The target is a TfoX/Sxy family protein from Rhodobacterales.

Target sequence: MFGGLAIYADGNIFALLMGSGNLMLKAKGDLAQALQDEGCTQFTYNTKSKIPTAMPYWTLPDAAMDDHELACGWARGSLRQNS

Starting binder sequence: PPPPEEPPPEEAPPPPPPPSLEEFFRQLAEEGAEAIKEVKKIIKKAKGKKEAAEAIAKLLKKMSRRRKAIVILFLIGLDIYEEFPPTLSIRKIP

Predicted starting complex, target first:
Amino acid sequence: MFGGLAIYADGNIFALLMGSGNLMLKAKGDLAQALQDEGCTQFTYNTKSKIPTAMPYWTLPDAAMDDHELACGWARGSLRQNS
Amino acid sequence: PPPPEEPPPEEAPPPPPPPSLEEFFRQLAEEGAEAIKEVKKIIKKAKGKKEAAEAIAKLLKKMSRRRKAIVILFLIGLDIYEEFPPTLSIRKIP
Repeated sequence: MFGGLAIYADGNIFALLMGSGNLMLKAKGDLAQALQDEGCTQFTYNTKSKIPTAMPYWTLPDAAMDDHELACGWARGSLRQNS
Repeated sequence: PPPPEEPPPEEAPPPPPPPSLEEFFRQLAEEGAEAIKEVKKIIKKAKGKKEAAEAIAKLLKKMSRRRKAIVILFLIGLDIYEEFPPTLSIRKIP
């Protein structure tokens, strides 16, 4: 089976649903810092060289995964940043 | 080799052609139809946003991580559409 979903708004990716079930939000700059401050995890990818490459995708806070209004707030931030 | 666990590569092609919001929600339903159906029932029957949000939160706490993510994406799609109606689309990653 396939591994995940990429979510686009106006042709620009803003979210991923990973095959593991993790929802990731595209974020850079201040938004990424806010997610980091909430204890979220940045996605990393291992290339053939085994050096982790940090990608601009972050988990959402656990509270947001149980409260869709919080999740929508974070998603709006990502959409504005990437539009 | 394992399937990609990473986001689409930087050289990835543009997003899939189906531009309609209906197709976006249809593809989400393929991933978690029962969970989305339950959320839709709550939205239709709730007397207001607060009641809907409380019922949805209770439902989310019972769901697996993947089902939560699908429901959260569905609700994000509804929210984004009402305020900033972009063209939403999904691309499956093999």

All structures and outcomes here are computed predictions; none is measured.

Q: Binder Leu60, in helix 3, rests against target Asp66, while binder Asp79, in helix 4, forms a salt bridge with target Arg76. What follows from mutating Leu60 to Arg and Asp79 to Leu?

A: The variant is computed to be unfavorable, so the starting design remains the baseline. Arg60 hydrogen-bonds to the backbone of target Met65 and Asp66. Leu79 cannot form a salt bridge, and binder Lys68 loses its own to target Asp66; these losses may outweigh the gains.

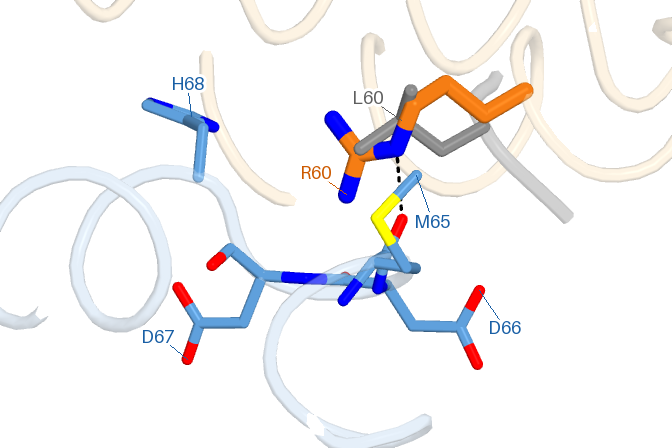
Leu60 to Arg near target Met65 and Asp66, with the old side chain gray, the new one orange and target residues blue. These views use one predicted model apiece and draw its polar contacts as dashes; the text follows the consensus of the predictions, so the two can differ.

Q: What about Leu60 to Glu, beside target Asp66, with Phe84 to Trp, at a loop position grazing target Leu79?

A: Affinity is expected to fall. Trp84 leans on target Leu79, but Glu60 makes little contact. Target Asp66 and Asp67 probably disfavor another acid nearby.

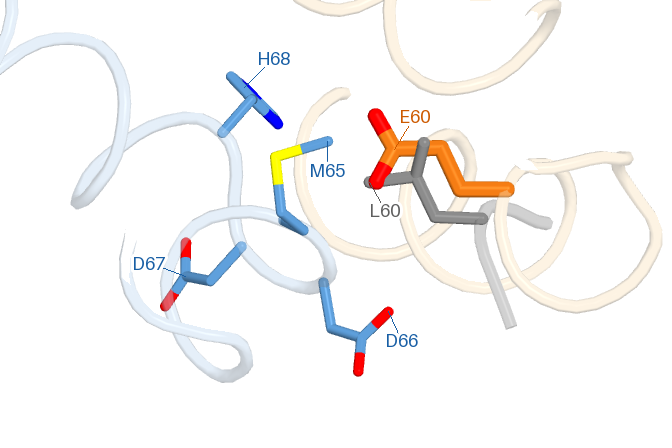
Leu60 to Glu, with target Met65 through His68.

Q: Binder loop residue Glu6 brushes target Tyr45, and Glu83 in helix 4 pairs with target Arg76. How do Glu6 to Asp and Glu83 to Asp fare?

A: They are computed to be neutral and are not kept. Asp6 has no lasting contact, while Asp83 retains the salt bridge, suggesting that a shorter acid suffices.

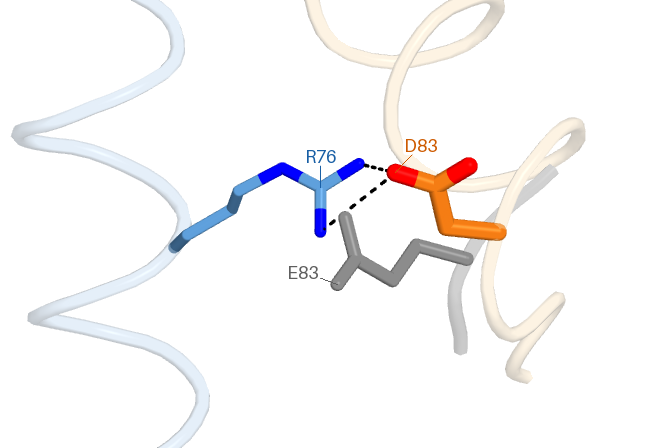
Glu83 to Asp beside target Arg76.

Q: In the binder's loops, Pro18 has no consistent target contact and Pro86 touches target Ala9. What do Pro18 to Gln and Pro86 to Met do?

A: They are expected to enhance affinity, and this variant becomes the baseline. Gln18 stays unengaged, while Met86 reaches target Ala9 and Asp10. Binder Glu5 also gains hydrogen bonds to the backbone of target Gly19 and Ser20. The added contacts may help, though neither mutation is tested alone.

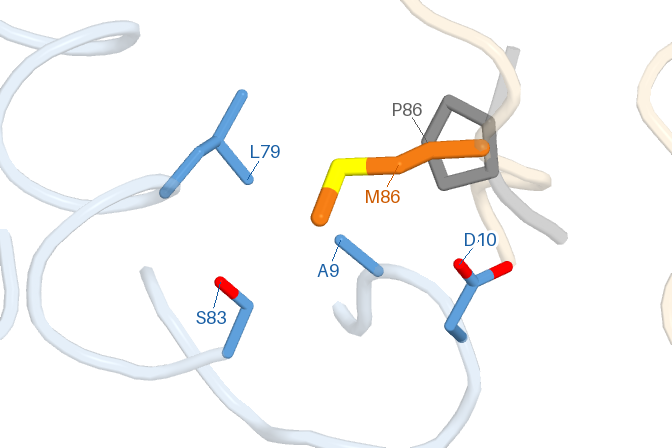
Pro86 to Met near target Ala9 and Asp10.

Q: Binder Asp79 contacts target Cys72 and Arg76, and the binder's terminal Pro94 shares a backbone hydrogen bond with target Phe2. What is the effect of Asp79 to Ser with Pro94 to Glu?

A: Predicted affinity is about unchanged, and the baseline stands. Glu94 hardly engages the target. Ser79 hydrogen-bonds to target Arg76, perhaps standing in for the salt bridge.

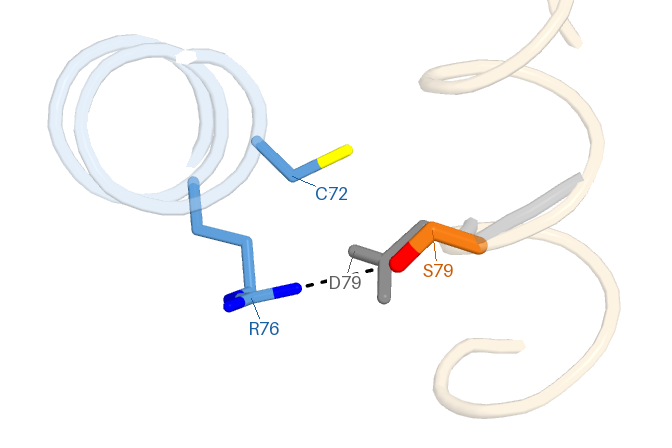
Asp79 to Ser, with target Cys72 and Arg76.

Q: Binder loop residue Glu10 hydrogen-bonds to target Tyr45, and Leu73 in helix 4 sits against target Ile7 and Leu23. What comes of Glu10 to Asp and Leu73 to Lys?

A: The pair is computed to be strongly unfavorable. Asp10 bonds through its backbone to target Lys26, and Lys73 lies against target Leu17 and Leu23. Placing a charge among these hydrophobic side chains is the likely cost.

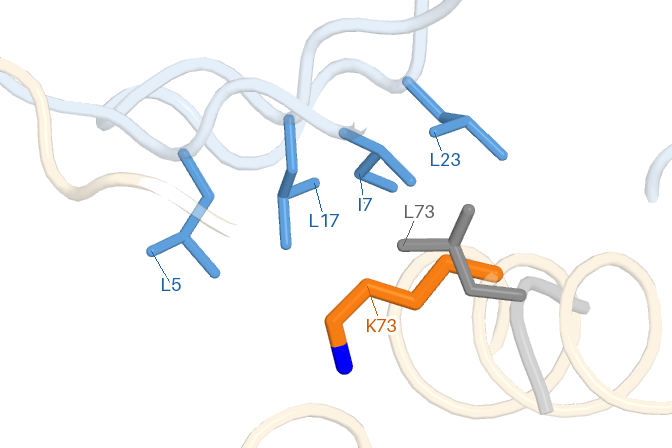
Leu73 to Lys among target Leu5, Ile7, Leu17 and Leu23.

Q: In binder helix 4, Lys68 pairs with target Asp66 and Ile80 meets target Leu79. How does Lys68 to Val with Ile80 to Trp compare?

A: It is expected to reduce affinity. Val68 trades the salt bridge for contact with target Met65, and Trp80 spreads across target Ala75, Arg76 and Leu79. Valine may compensate poorly, or tryptophan may be too bulky.

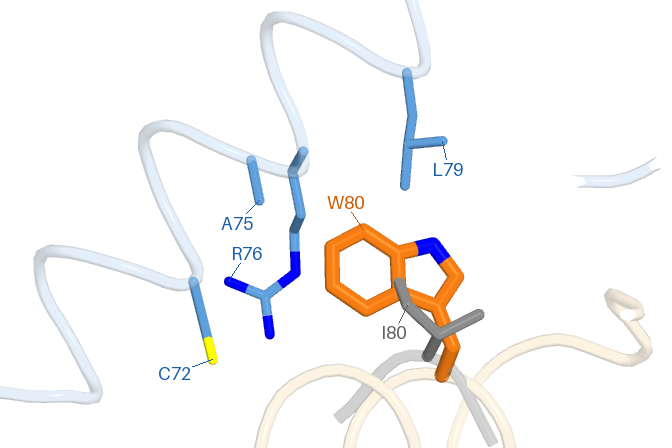
Ile80 to Trp near target Ala75, Arg76 and Leu79.

Q: Binder Glu10 bonds to target Tyr45, and Ile90, in the binder's strand, touches target Leu5 and Ile7. What about Glu10 to Thr and Ile90 to Leu?

A: The computed effect is neutral, so neither is adopted. Thr10 loses the hydrogen bond and Leu90 keeps only target Ile7, suggesting that the lost contacts are dispensable.

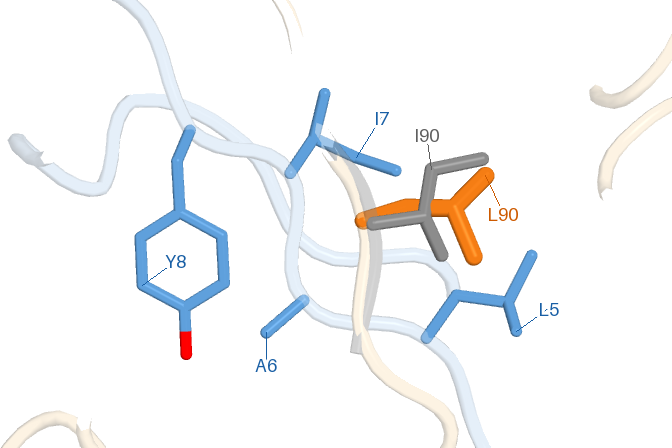
Ile90 to Leu alongside target Leu5 through Tyr8.

Q: Binder Lys68 pairs with target Asp66, and binder strand residue Lys92 lies against target Leu5. What happens with Lys68 to Tyr and Lys92 to Asn?

A: Affinity is expected to hold steady, leaving the baseline in place. Asn92 keeps its contact. Tyr68 nestles against target Met65 and His68 and hydrogen-bonds to the target backbone, plausibly offsetting the lost salt bridge.

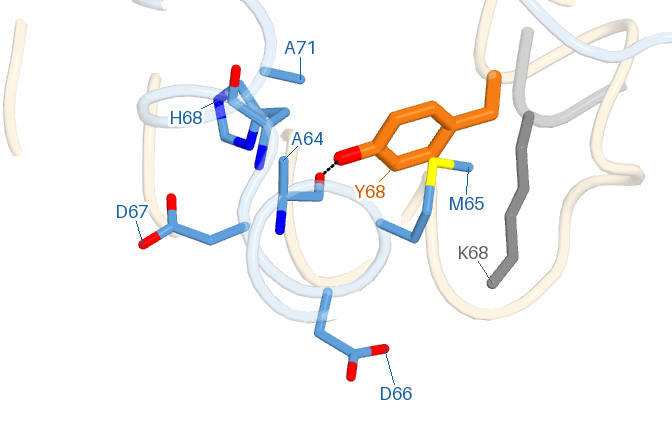
Lys68 to Tyr near target Ala64, Met65, Asp66 and His68.

Q: In the binder's N-terminal loop, Glu5 hydrogen-bonds to target Gly19 and Ser20, and Pro9 skims target Met55. How do Glu5 to Asn and Pro9 to His fare?

A: The variant is computed to be neutral and is set aside. Asn5 disengages and His9 makes only glancing contact, so Glu5's bonds may contribute little.

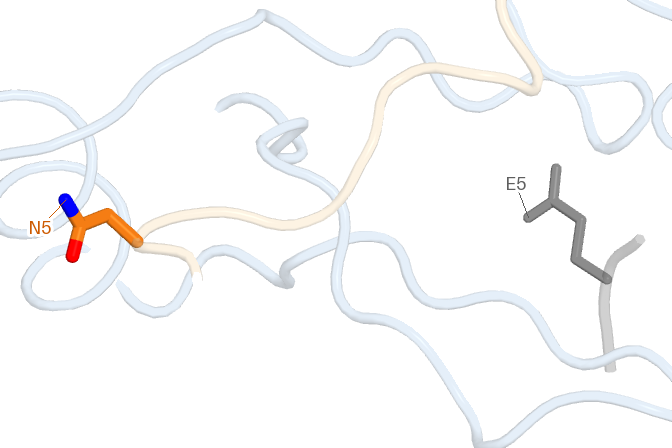
Glu5 to Asn, with the old binder overlaid on the new pose and no target residue close enough to draw.

Q: Binder Phe24, in helix 1, grazes target Ile7, while Arg91, in the binder's strand, contacts target Ala6 and Tyr8. What follows from Phe24 to Arg and Arg91 to Met?

A: A large reduction in affinity is expected. Met91 preserves both contacts, but Arg24 has no stable target partner and the binder shifts position. Losing the aromatic ring may disturb the binder's own packing.

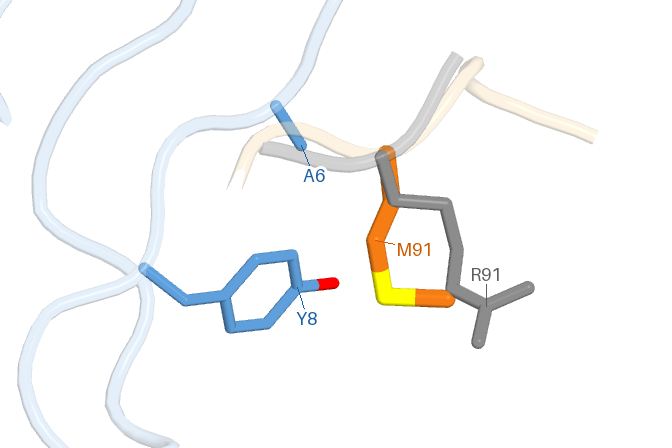
Arg91 to Met beside target Ala6 and Tyr8.

Q: Binder Leu60 touches target Asp66, and Leu75 in helix 4 touches target His68. What do Leu60 to Pro and Leu75 to Ile do?

A: Together they are computed to be highly unfavorable. Ile75 keeps its contact, whereas Pro60 loses touch. Proline, lacking a backbone hydrogen-bond donor, probably disrupts helix 3.

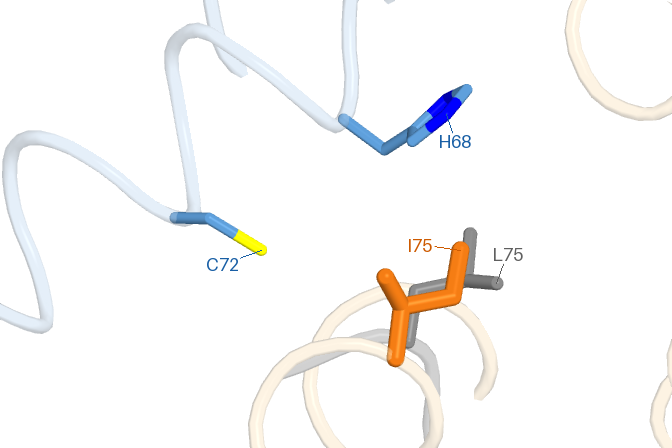
Leu75 to Ile near target His68 and Cys72.

Q: With binder Glu10 bonded to target Tyr45 and binder Lys68 paired with target Asp66, what is the effect of Glu10 to Asp and Lys68 to Glu?

A: These mutations are expected to reduce affinity. Asp10 loses its hydrogen bond, and Glu68 touches target Met65 but sits near target Asp66, likely turning attraction into repulsion.

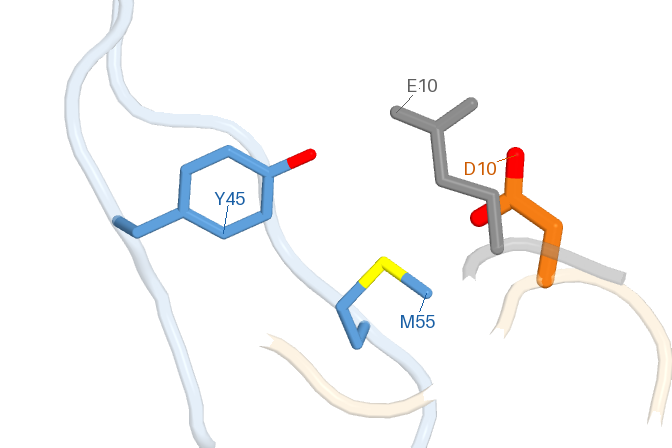
Glu10 to Asp, with target Tyr45 and Met55.

Q: In binder helix 4, Ala69 lightly touches target Gly21, Leu23 and Met65, and Ile72 fits against target Leu23, His68 and Ala71. What about Ala69 to Pro and Ile72 to Gln?

A: The computed result is strongly unfavorable. Pro69 packs more closely and Gln72 hydrogen-bonds to the backbone of target Ala64 and Met65. Helix strain from proline, a polar group in a hydrophobic site, or both could be responsible.

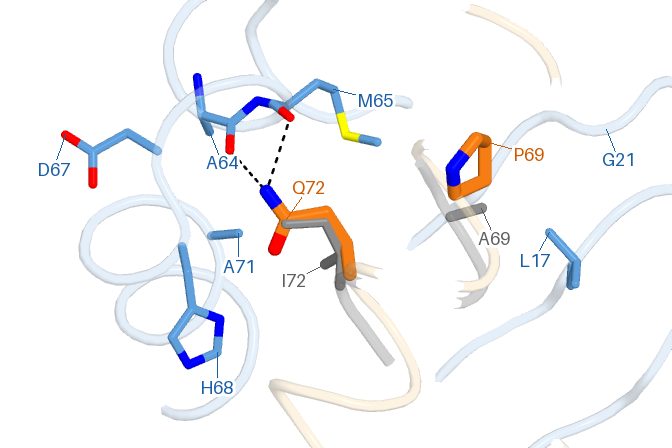
Ile72 to Gln and Ala69 to Pro near target Gly21, Ala64, Met65 and His68.

Q: In the same helix, Ile76 covers target Cys72 and Ala75, and Glu83 pairs with target Arg76. How does Ile76 to Lys with Glu83 to Arg compare?

A: It is expected to reduce affinity sharply. Lys76 keeps the packing, but the salt bridge disappears and both new positive charges lie near target Arg76, which probably repels them.

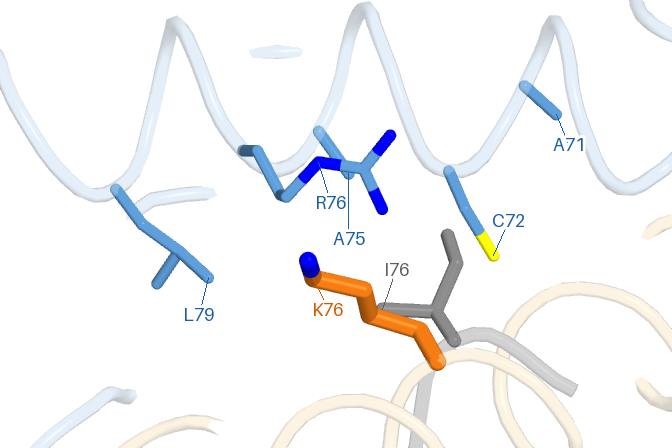
Ile76 to Lys near target Cys72, Ala75 and Arg76.

Q: In the baseline, loop residue Phe84 rests on target Arg76, while strand residue Ile93 touches target Phe2 and Ala6 and shares backbone hydrogen bonds with target Gly3 and Gly4. What comes of Phe84 to Leu and Ile93 to Leu?

A: The variant is computed to be favorable and becomes the baseline. Leu93 keeps the same partners, Leu84 only brushes target Leu79, and binder Glu83 loses its salt bridge. These contacts do not explain the gain.

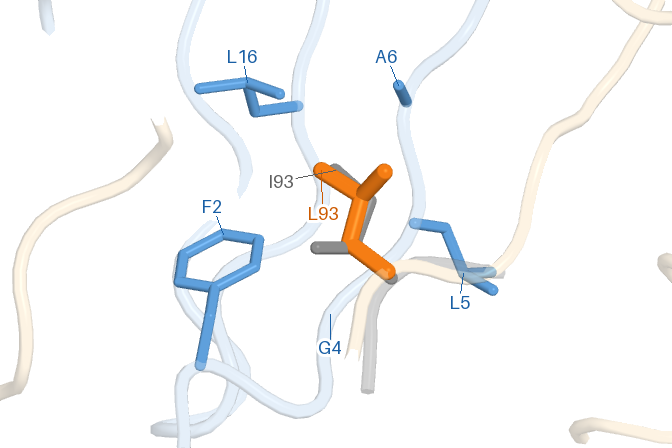
Ile93 to Leu near target Phe2, Gly4 and Ala6.

The best design overall carries Pro18 to Gln, Phe84 to Leu, Pro86 to Met and Ile93 to Leu: PPPPEEPPPEEAPPPPPQPSLEEFFRQLAEEGAEAIKEVKKIIKKAKGKKEAAEAIAKLLKKMSRRRKAIVILFLIGLDIYEELPMTLSIRKLP

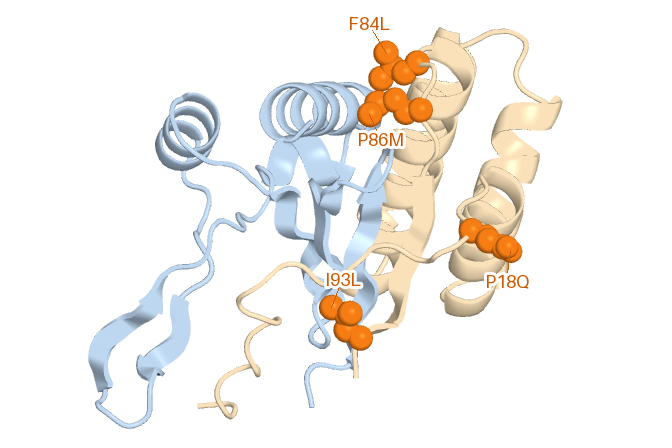
The final complex, with the target pale blue, the binder pale orange and side chains that differ from the start as orange spheres.

The predictions favor a hydrophobic face on binder helix 4, with Ile72, Leu73, Ile76 and Ile80 covering target Ile7, Leu23 and the helix from His68 to Leu79. They also favor a binder strand, Leu88 to Leu93, whose backbone pairs with target Gly3 to Tyr8. Binder position 79 suits an acid or a small hydrogen-bonding residue facing target Arg76, and position 68 suits lysine or tyrosine. The binder does best keeping Phe24 and Leu60 and adding Gln18 with Met86, and Leu84 with Leu93.

Because mutations come in pairs, individual effects remain inferences. Still, the predictions argue against charged or polar residues on the hydrophobic face, proline in helices 3 and 4, acids near target Asp66, and positive charges near target Arg76.